A lone tyrosine stands at one edge of this site, beside a helix whose exposed face is rich in alanine. That face is largely nonpolar, with small side chains that let a partner come close. The target is a VapC family toxin from a Deinococcus type II toxin-antitoxin system, and the binder was a 64-residue helical minibinder.

Target: MNVALDTNILIEIRGGQPRAAKCATLVAIHLASGNRVLISNVVYAELLAGAGTTPPALDALLAQYGIRRHRSVHSSEWERAGVAFQGYAARRRAGKAPPPRRILADFLIGAHAEAYADALMTLNPSDFSTDFPGLPLIVP

Starting binder: EIKKLAKKLLKVADTGDEDEVDELIEEVEEAEEEVKDDEKARKLIKIIFLVIFMIMKQIKKKKQ

Here is the predicted structure of the unmutated complex.
Amino acid sequence: MNVALDTNILIEIRGGQPRAAKCATLVAIHLASGNRVLISNVVYAELLAGAGTTPPALDALLAQYGIRRHRSVHSSEWERAGVAFQGYAARRRAGKAPPPRRILADFLIGAHAEAYADALMTLNPSDFSTDFPGLPLIVP
Amino acid sequence: EIKKLAKKLLKVADTGDEDEVDELIEEVEEAEEEVKDDEKARKLIKIIFLVIFMIMKQIKKKKQ
């Protein structure tokens, strides 16, 4: 079983936020159960975009928690992400709200998890439930 | 049996009970001795200690 992590899980752990211990505990439980815990390239990039880290420091944090970086090479997840964003943008226009001018990272994260994982762990399940309804979500 | 220790972390993280943390530390130290020849198990034990450290920090924060 593969469990993908949304960016906010690692931000929570790294920042010592109120849910950090529960996030890290669920990671530990999945690893102890013989499951893989992984992040996509998009999550990796978002974590680096945050201040106060470098690629070596981030790699060390991932290794410390047994989290694997998954470097996908298939194009189908990118197509899925773009199509999901089209649906979201259409709903925004229908609701009289302007969509973002660029694709949101959540669509790339959701499409990756849908293609390569059995579940996505996230603190914000509503970001994924509408556009990825078949994706099991783990909410700390 | 490392899985059982990881599941006990959920309870301790929720309760914040210092006595339960101390008991869990003793159990993890015993498990560490038993698995010192198993690289995978040693890595899981290290992760469990990291999470215990995190729980202890959060307990201390709440007392302030």

Nothing was measured in the lab: the structures were predicted, and each effect was judged from the computed interface.

The binder's first helix lay along target T25, L26, I29, A32 and S33. Its third ran from target L31 and A32, past the tyrosine, Y65, to the loop at Q17 and P18. Each design was built on and compared with the incumbent, the best sequence up to that point. All substitutions were in the binder.

## Design 1: K43L/L44I/L50T

In the third helix, K43 had no steady contact, L44 rested against target L31 and A32, and L50 met target Q64 and Y65. The modelled interface improved, and this design became the incumbent.

I44 kept the same partners, L43 brushed target A63, Q64 and G66, and T50 touched its neighbors only lightly. The more rigid, beta-branched isoleucine may have fitted better, but the three substitutions could not be credited separately.

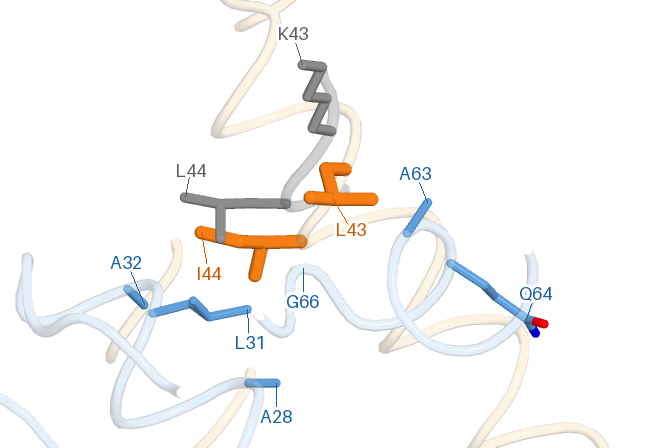
L44I and K43L near target L31, A32, A63, Q64 and G66, with old side chains gray, new ones orange and target residues blue. Only one of the repeated predictions is pictured each time, with dashes for its possible hydrogen bonds; the description keeps to bonds found in a majority of the models.

## Design 2: A6G/L9I/D14H

In the first helix, A6 sat against target A28 and I29, L9 covered target T25, and D14 formed a salt bridge with target K22. The modelled interface deteriorated sharply, so the incumbent stayed.

I9 still reached T25, but G6 made only glancing contact and H14 had no steady partner. Binder K7 and L10 also lost target I29. Glycine tends to destabilize helices and histidine lacks aspartate's negative charge, so either could have loosened this side.

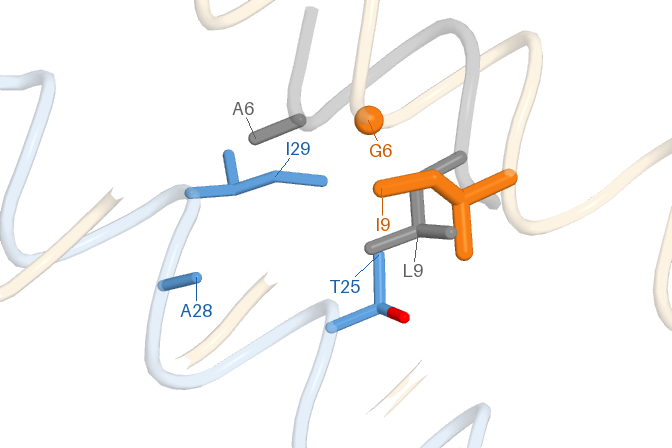
A6G and L9I beside target T25, A28 and I29.

## Design 3: I2V/L43I/M54I

I2 grazed target A32, L43 brushed the region around target Q64, and M54 lay over target A20 and A21. This combination brought a large deterioration of the modelled interface and was dropped.

V2 behaved like I2, but I43 lost steady contact and I54 held only A21. Isoleucine branches close to the backbone and may have lacked the reach needed at 43 or 54.

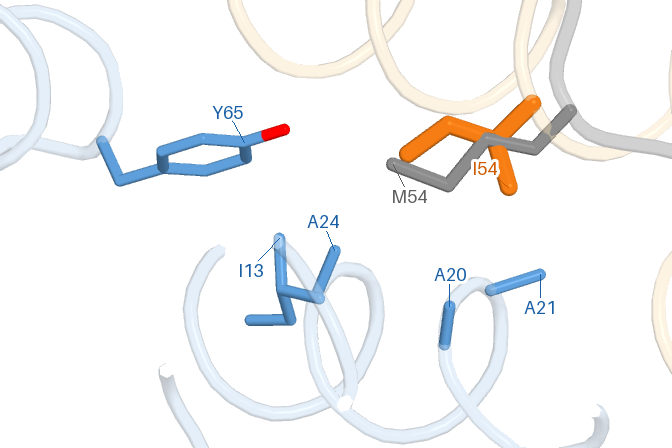
M54I among target I13, A20, A21, A24 and Y65.

## Design 4: I44A

I44 nestled against target L31 and A32. With this one substitution the modelled interface deteriorated greatly, and the incumbent stood.

A44 touched target A28 and A32 but no longer L31, while binder K3, A6 and K7 each lost a contact. The larger side chain probably both covered L31 and helped seat the first helix.

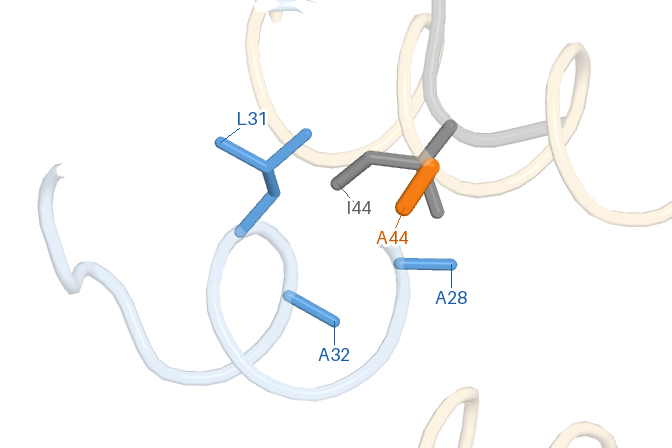
I44A with target A28, L31 and A32.

## Design 5: L9I/L43I/I44M

L9 covered target T25, L43 skimmed target A63, Q64 and G66, and I44 met target L31 and A32. The modelled interface deteriorated severely, and nothing was kept.

The binder could not be placed reliably, leaving no contacts to interpret. All three substitutions preserved hydrophobicity, which suggests that shape mattered too.

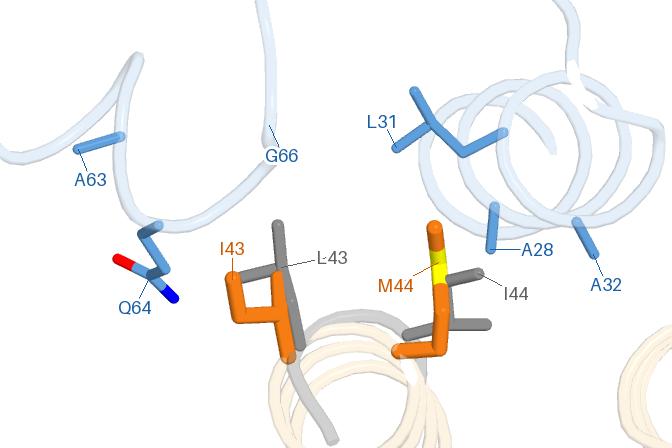
I44M and L43I near target A28, L31, A32, A63, Q64 and G66.

## Design 6: K7E/K36P/V51T

K7 leaned on target I29, K36 sat in a loop without a steady partner, and V51 contacted target A21 and A24. The modelled interface was essentially unchanged, so the incumbent remained.

E7 still leaned on I29, P36 stayed clear, and T51 kept A21. Binder K40 and I55 settled against target L31 and A21, respectively. The tolerated charge reversal suggests that position 7 worked through its carbon chain.

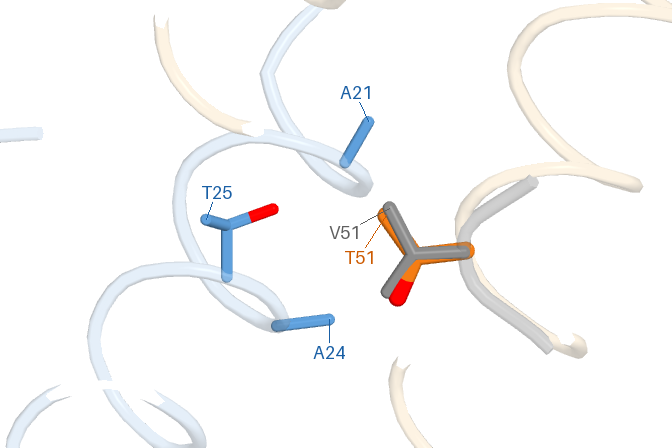
V51T facing target A21, A24 and T25.

## Design 7: I2Y

I2, near the binder's N-terminus, just reached target A32. The modelled interface deteriorated, and the substitution was discarded.

Y2 actually made fuller contact with A32, so the contacts did not explain the result. Touching more of the target need not improve a prediction.

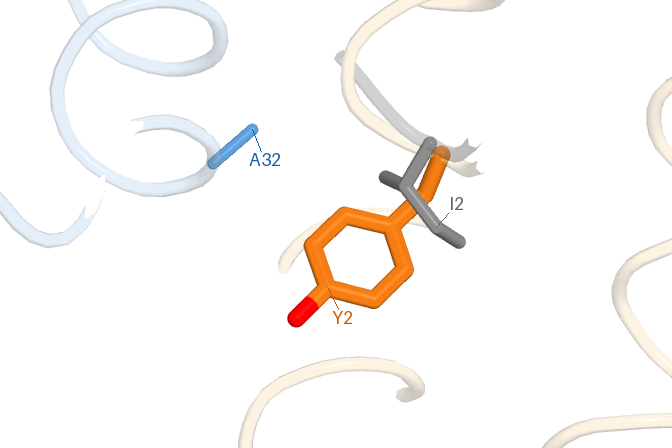
I2Y next to target A32.

## Design 8: D14W/I44V/T50Y

D14 paired with target K22, I44 met target L31 and A32, and T50 lightly touched target Q64 and Y65. A steep deterioration of the modelled interface left the incumbent in place.

W14 lay against K22, V44 kept both partners, and Y50 rested on Q64. Tryptophan cannot form a salt bridge and valine buries less surface than isoleucine, so either was a plausible cause, as was the added bulk at 50.

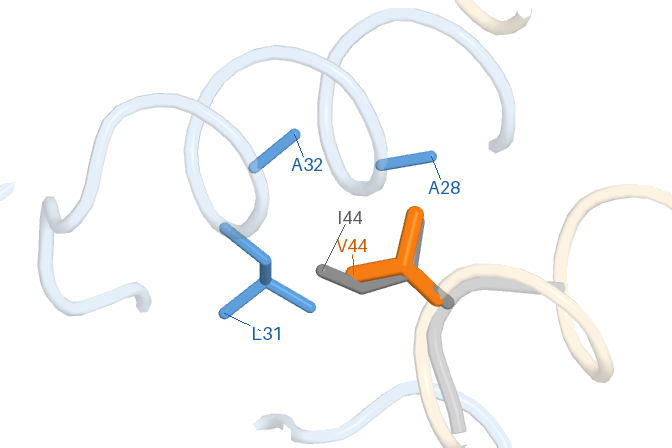
I44V beside target A28, L31 and A32.

## Design 9: A13T

A13, in the first helix, made only faint contact with target A21. The modelled interface improved, making this the new incumbent.

T13 fitted against target A21 and K22 and hydrogen-bonded to target T25. Binder L10 gained target L26, although A6 lost target A28. Threonine probably filled spare room, with a methyl group and a hydroxyl suited to this partly polar patch.

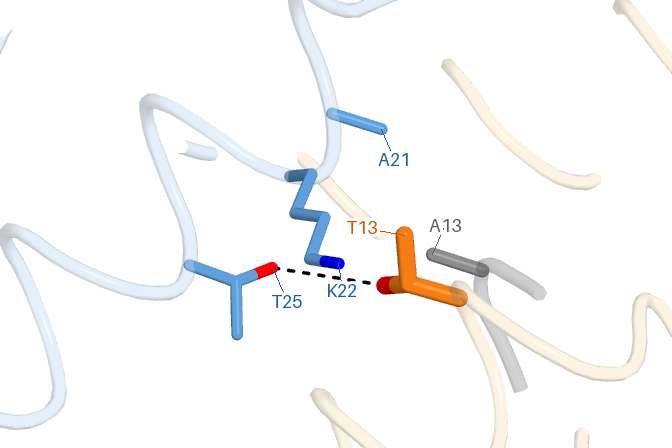
A13T with target A21, K22 and T25.

## Design 10: K3R/L10Q/I44L

K3 lay across target A32 and S33, L10 spanned target K22, T25, L26 and I29, and I44 met target L31 and A32. Here the modelled interface deteriorated, and the incumbent was retained.

L44 kept its partners, but R3 made only light contact and Q10 held just T25 and I29. The salt bridge from binder D14 to target K22 also disappeared. A polar amide on the greasy patch around L26 was a likely liability, though it was not tested alone.

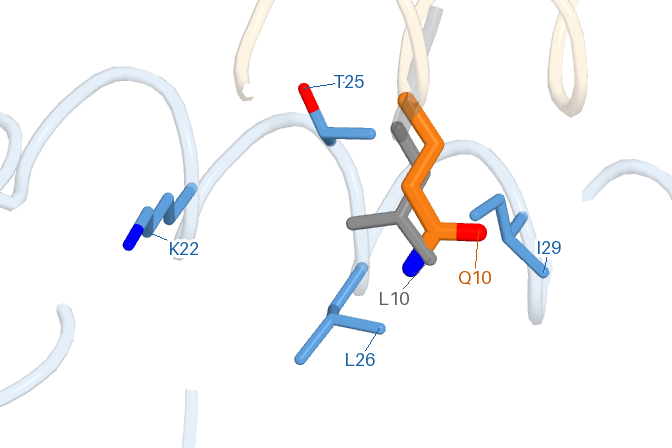
L10Q over target K22, T25, L26 and I29.

## Design 11: K40R/V51A/I55V

Along the third helix, K40 grazed target L31 and G34, V51 contacted target A21 and A24, and I55 brushed target A21. The modelled interface improved, and all three substitutions entered the incumbent.

R40 hydrogen-bonded to the backbone of target L31 and N35, while A51 and V55 touched the target lightly. Binder K3 and Q58 gained hydrogen bonds to target S33 and the P18 backbone, respectively, and T13 lost its bond to target T25. Arginine's several donors suit exposed carbonyls, and the smaller side chains may have let the helix settle, but their shares were unresolved.

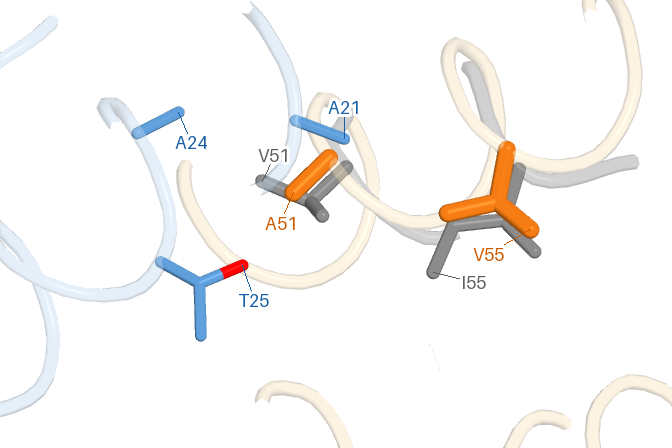
V51A and I55V opposite target A21, A24 and T25.

## Design 12: I44M

I44 still rested against target L31 and A32. Changing it to methionine made the modelled interface deteriorate, so isoleucine stayed.

M44 had the same partners, and contacts alone offered no explanation. A flexible, unbranched chain may have filled the spot less snugly, consistent with alanine also falling short of isoleucine.

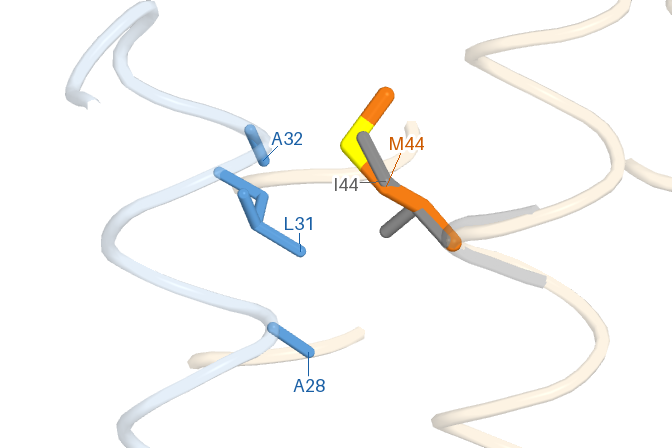
I44M against target A28, L31 and A32.

## Design 13: I2N/K3Y/I47P

I2 grazed target A32, K3 covered A32 and hydrogen-bonded to target S33, and I47 sat between target A28 and Y65. The modelled interface deteriorated heavily, and the design was set aside.

N2 still grazed A32, Y3 merely brushed S33, and P47 touched target A28, L31 and Y65. Binder R40 lost its bond to the L31 backbone. Proline lacks the amide hydrogen a helix needs, so distortion of the third helix may have added to the losses at position 3.

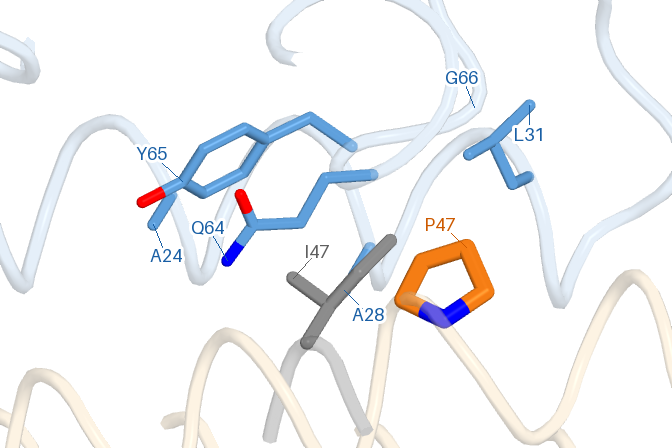
I47P amid target A24, A28, L31, Q64, Y65 and G66.

## Design 14: D14Y/I47Q/I48L

D14 held the salt bridge to target K22, I47 contacted target A28 and Y65, and I48 skimmed A28. The result was a major deterioration of the modelled interface, with no change of incumbent.

Y14 lay against K22, L48 resembled I48, and Q47 kept its partners while hydrogen-bonding to the backbone of target Q64. Binder K3 and K7 lost contacts. The new bond probably could not repay a lost charge pair and a polar group in a nonpolar spot.

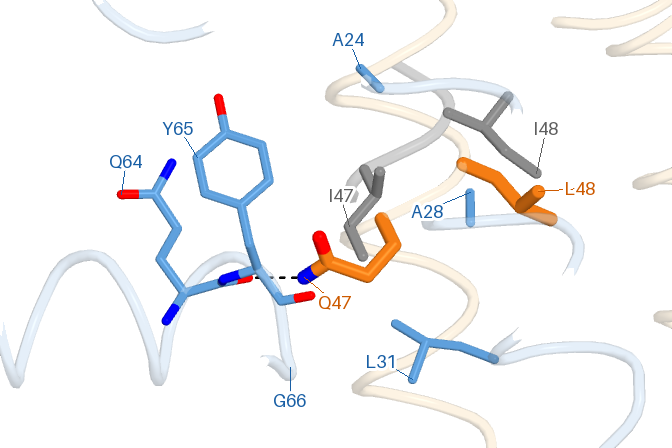
I47Q and I48L near target A24, A28, L31, Q64 and Y65.

## Design 15: T13D/L43M/I48H

T13 fitted against target A21 and K22, while L43 and I48 lightly touched the target near Q64 and A28, respectively. The modelled interface deteriorated drastically, and the incumbent held.

No trustworthy arrangement of the complex emerged. Burying aspartate or histidine could have been costly, but that remained conjecture.

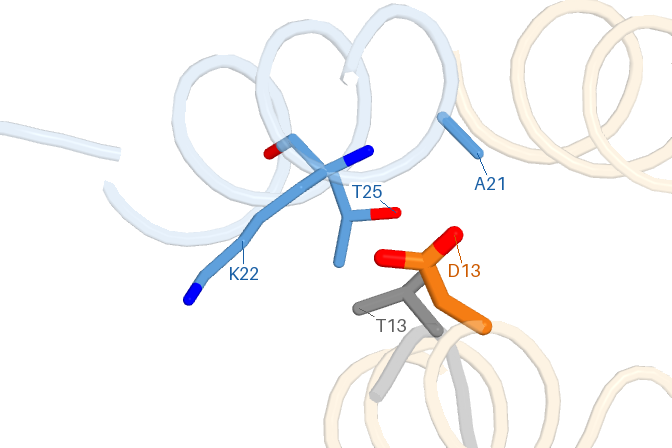
T13D beside target A21, K22 and T25.

## Design 16: V55W

V55 brushed target A21 late in the third helix. The modelled interface deteriorated, so valine was kept.

W55 also only brushed A21. Its large ring gained no contact and may have been awkward to accommodate, though the contacts revealed no clear cause.

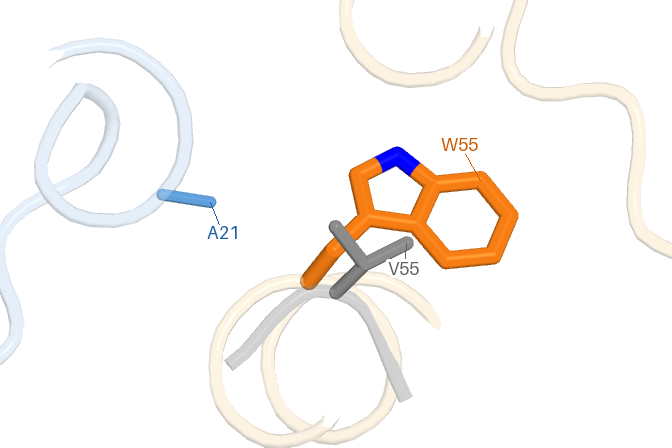
V55W near target A21.

## Design 17: K3N/T13Q/A51H

K3 engaged target A32 and S33, T13 met target A21 and K22, and A51 lightly touched target A21, A24 and T25. The modelled interface deteriorated by a wide margin, and these substitutions were not adopted.

N3 hydrogen-bonded to target S33 and the I29 backbone, Q13 to the target K22 backbone, and H51 to target Y65. However, binder L10 lost target L26, and M54 shifted from target A20 and A21 to G16. Larger side chains at 13 and 51 may have displaced the nonpolar contacts.

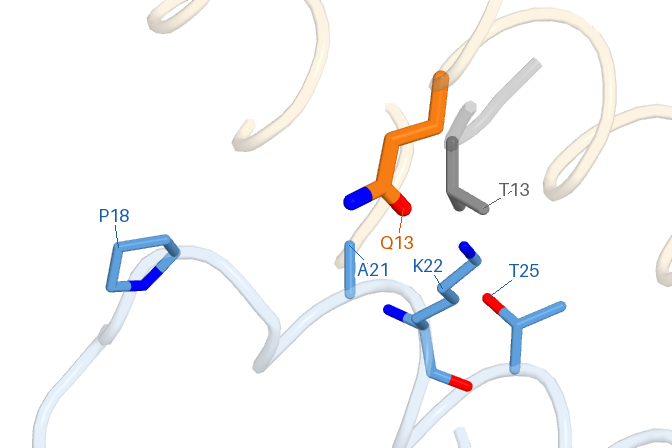
T13Q with target P18, A21, K22 and T25.

## Design 18: L10T/I44D/M54I

L10 spanned the target from K22 to I29, I44 met target L31 and A32, and M54 covered target A20 and A21. Deterioration of the modelled interface was severe, and the incumbent survived.

The prediction gave no dependable placement. Three nonpolar contacts had been altered at once, and a charge facing L31 was probably especially unfavorable.

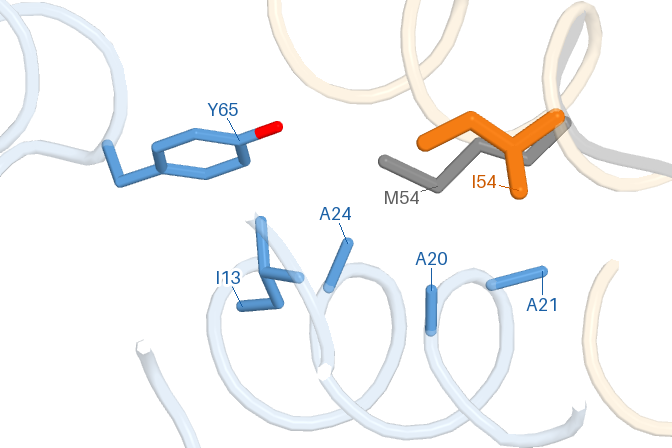
M54I, laid onto the earlier design's pose, near target I13, A20, A21, A24 and Y65.

## What the target wants from a binder

Design 11 was the best overall, carrying A13T/K40R/K43L/L44I/L50T/V51A/I55V. Its modelled interface was confidently predicted and greatly improved over the start.

Final binder: EIKKLAKKLLKVTDTGDEDEVDELIEEVEEAEEEVKDDERARLIIKIIFTAIFMVMKQIKKKKQ

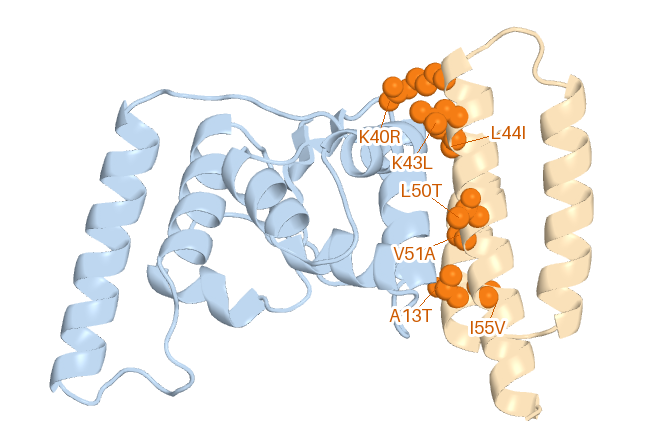
The final complex, with the target pale blue, the binder pale orange and side chains that differ from the start as orange spheres.

The predictions favored two helices with closely fitted nonpolar side chains over the target's alanine-rich face. The clearest evidence came from single substitutions: isoleucine at binder 44 outperformed alanine and methionine against target L31 and A32, and threonine at 13 outperformed alanine against target A21 and K22.

Other preferences rested on combined substitutions and were less certain. The models favored L10 over target L26 and I29, A6 and L9 near target I29 and T25, I47 between target A28 and Y65, and M54 over target A20 and A21, with a small residue at 51. Around these, D14 supplied a negative charge for target K22, K3 bonded to target S33, and R40 and Q58 bonded to the target backbone. Position 7 appeared to accept either charge.

The predictions argued against large aromatics at 2 and 55 and, more tentatively, against losing the acid at 14, putting glycine or proline within the contacting helices, and placing polar groups at 10, 44 or 47. Extra hydrogen bonds did not rescue designs whose nonpolar fit had been disturbed.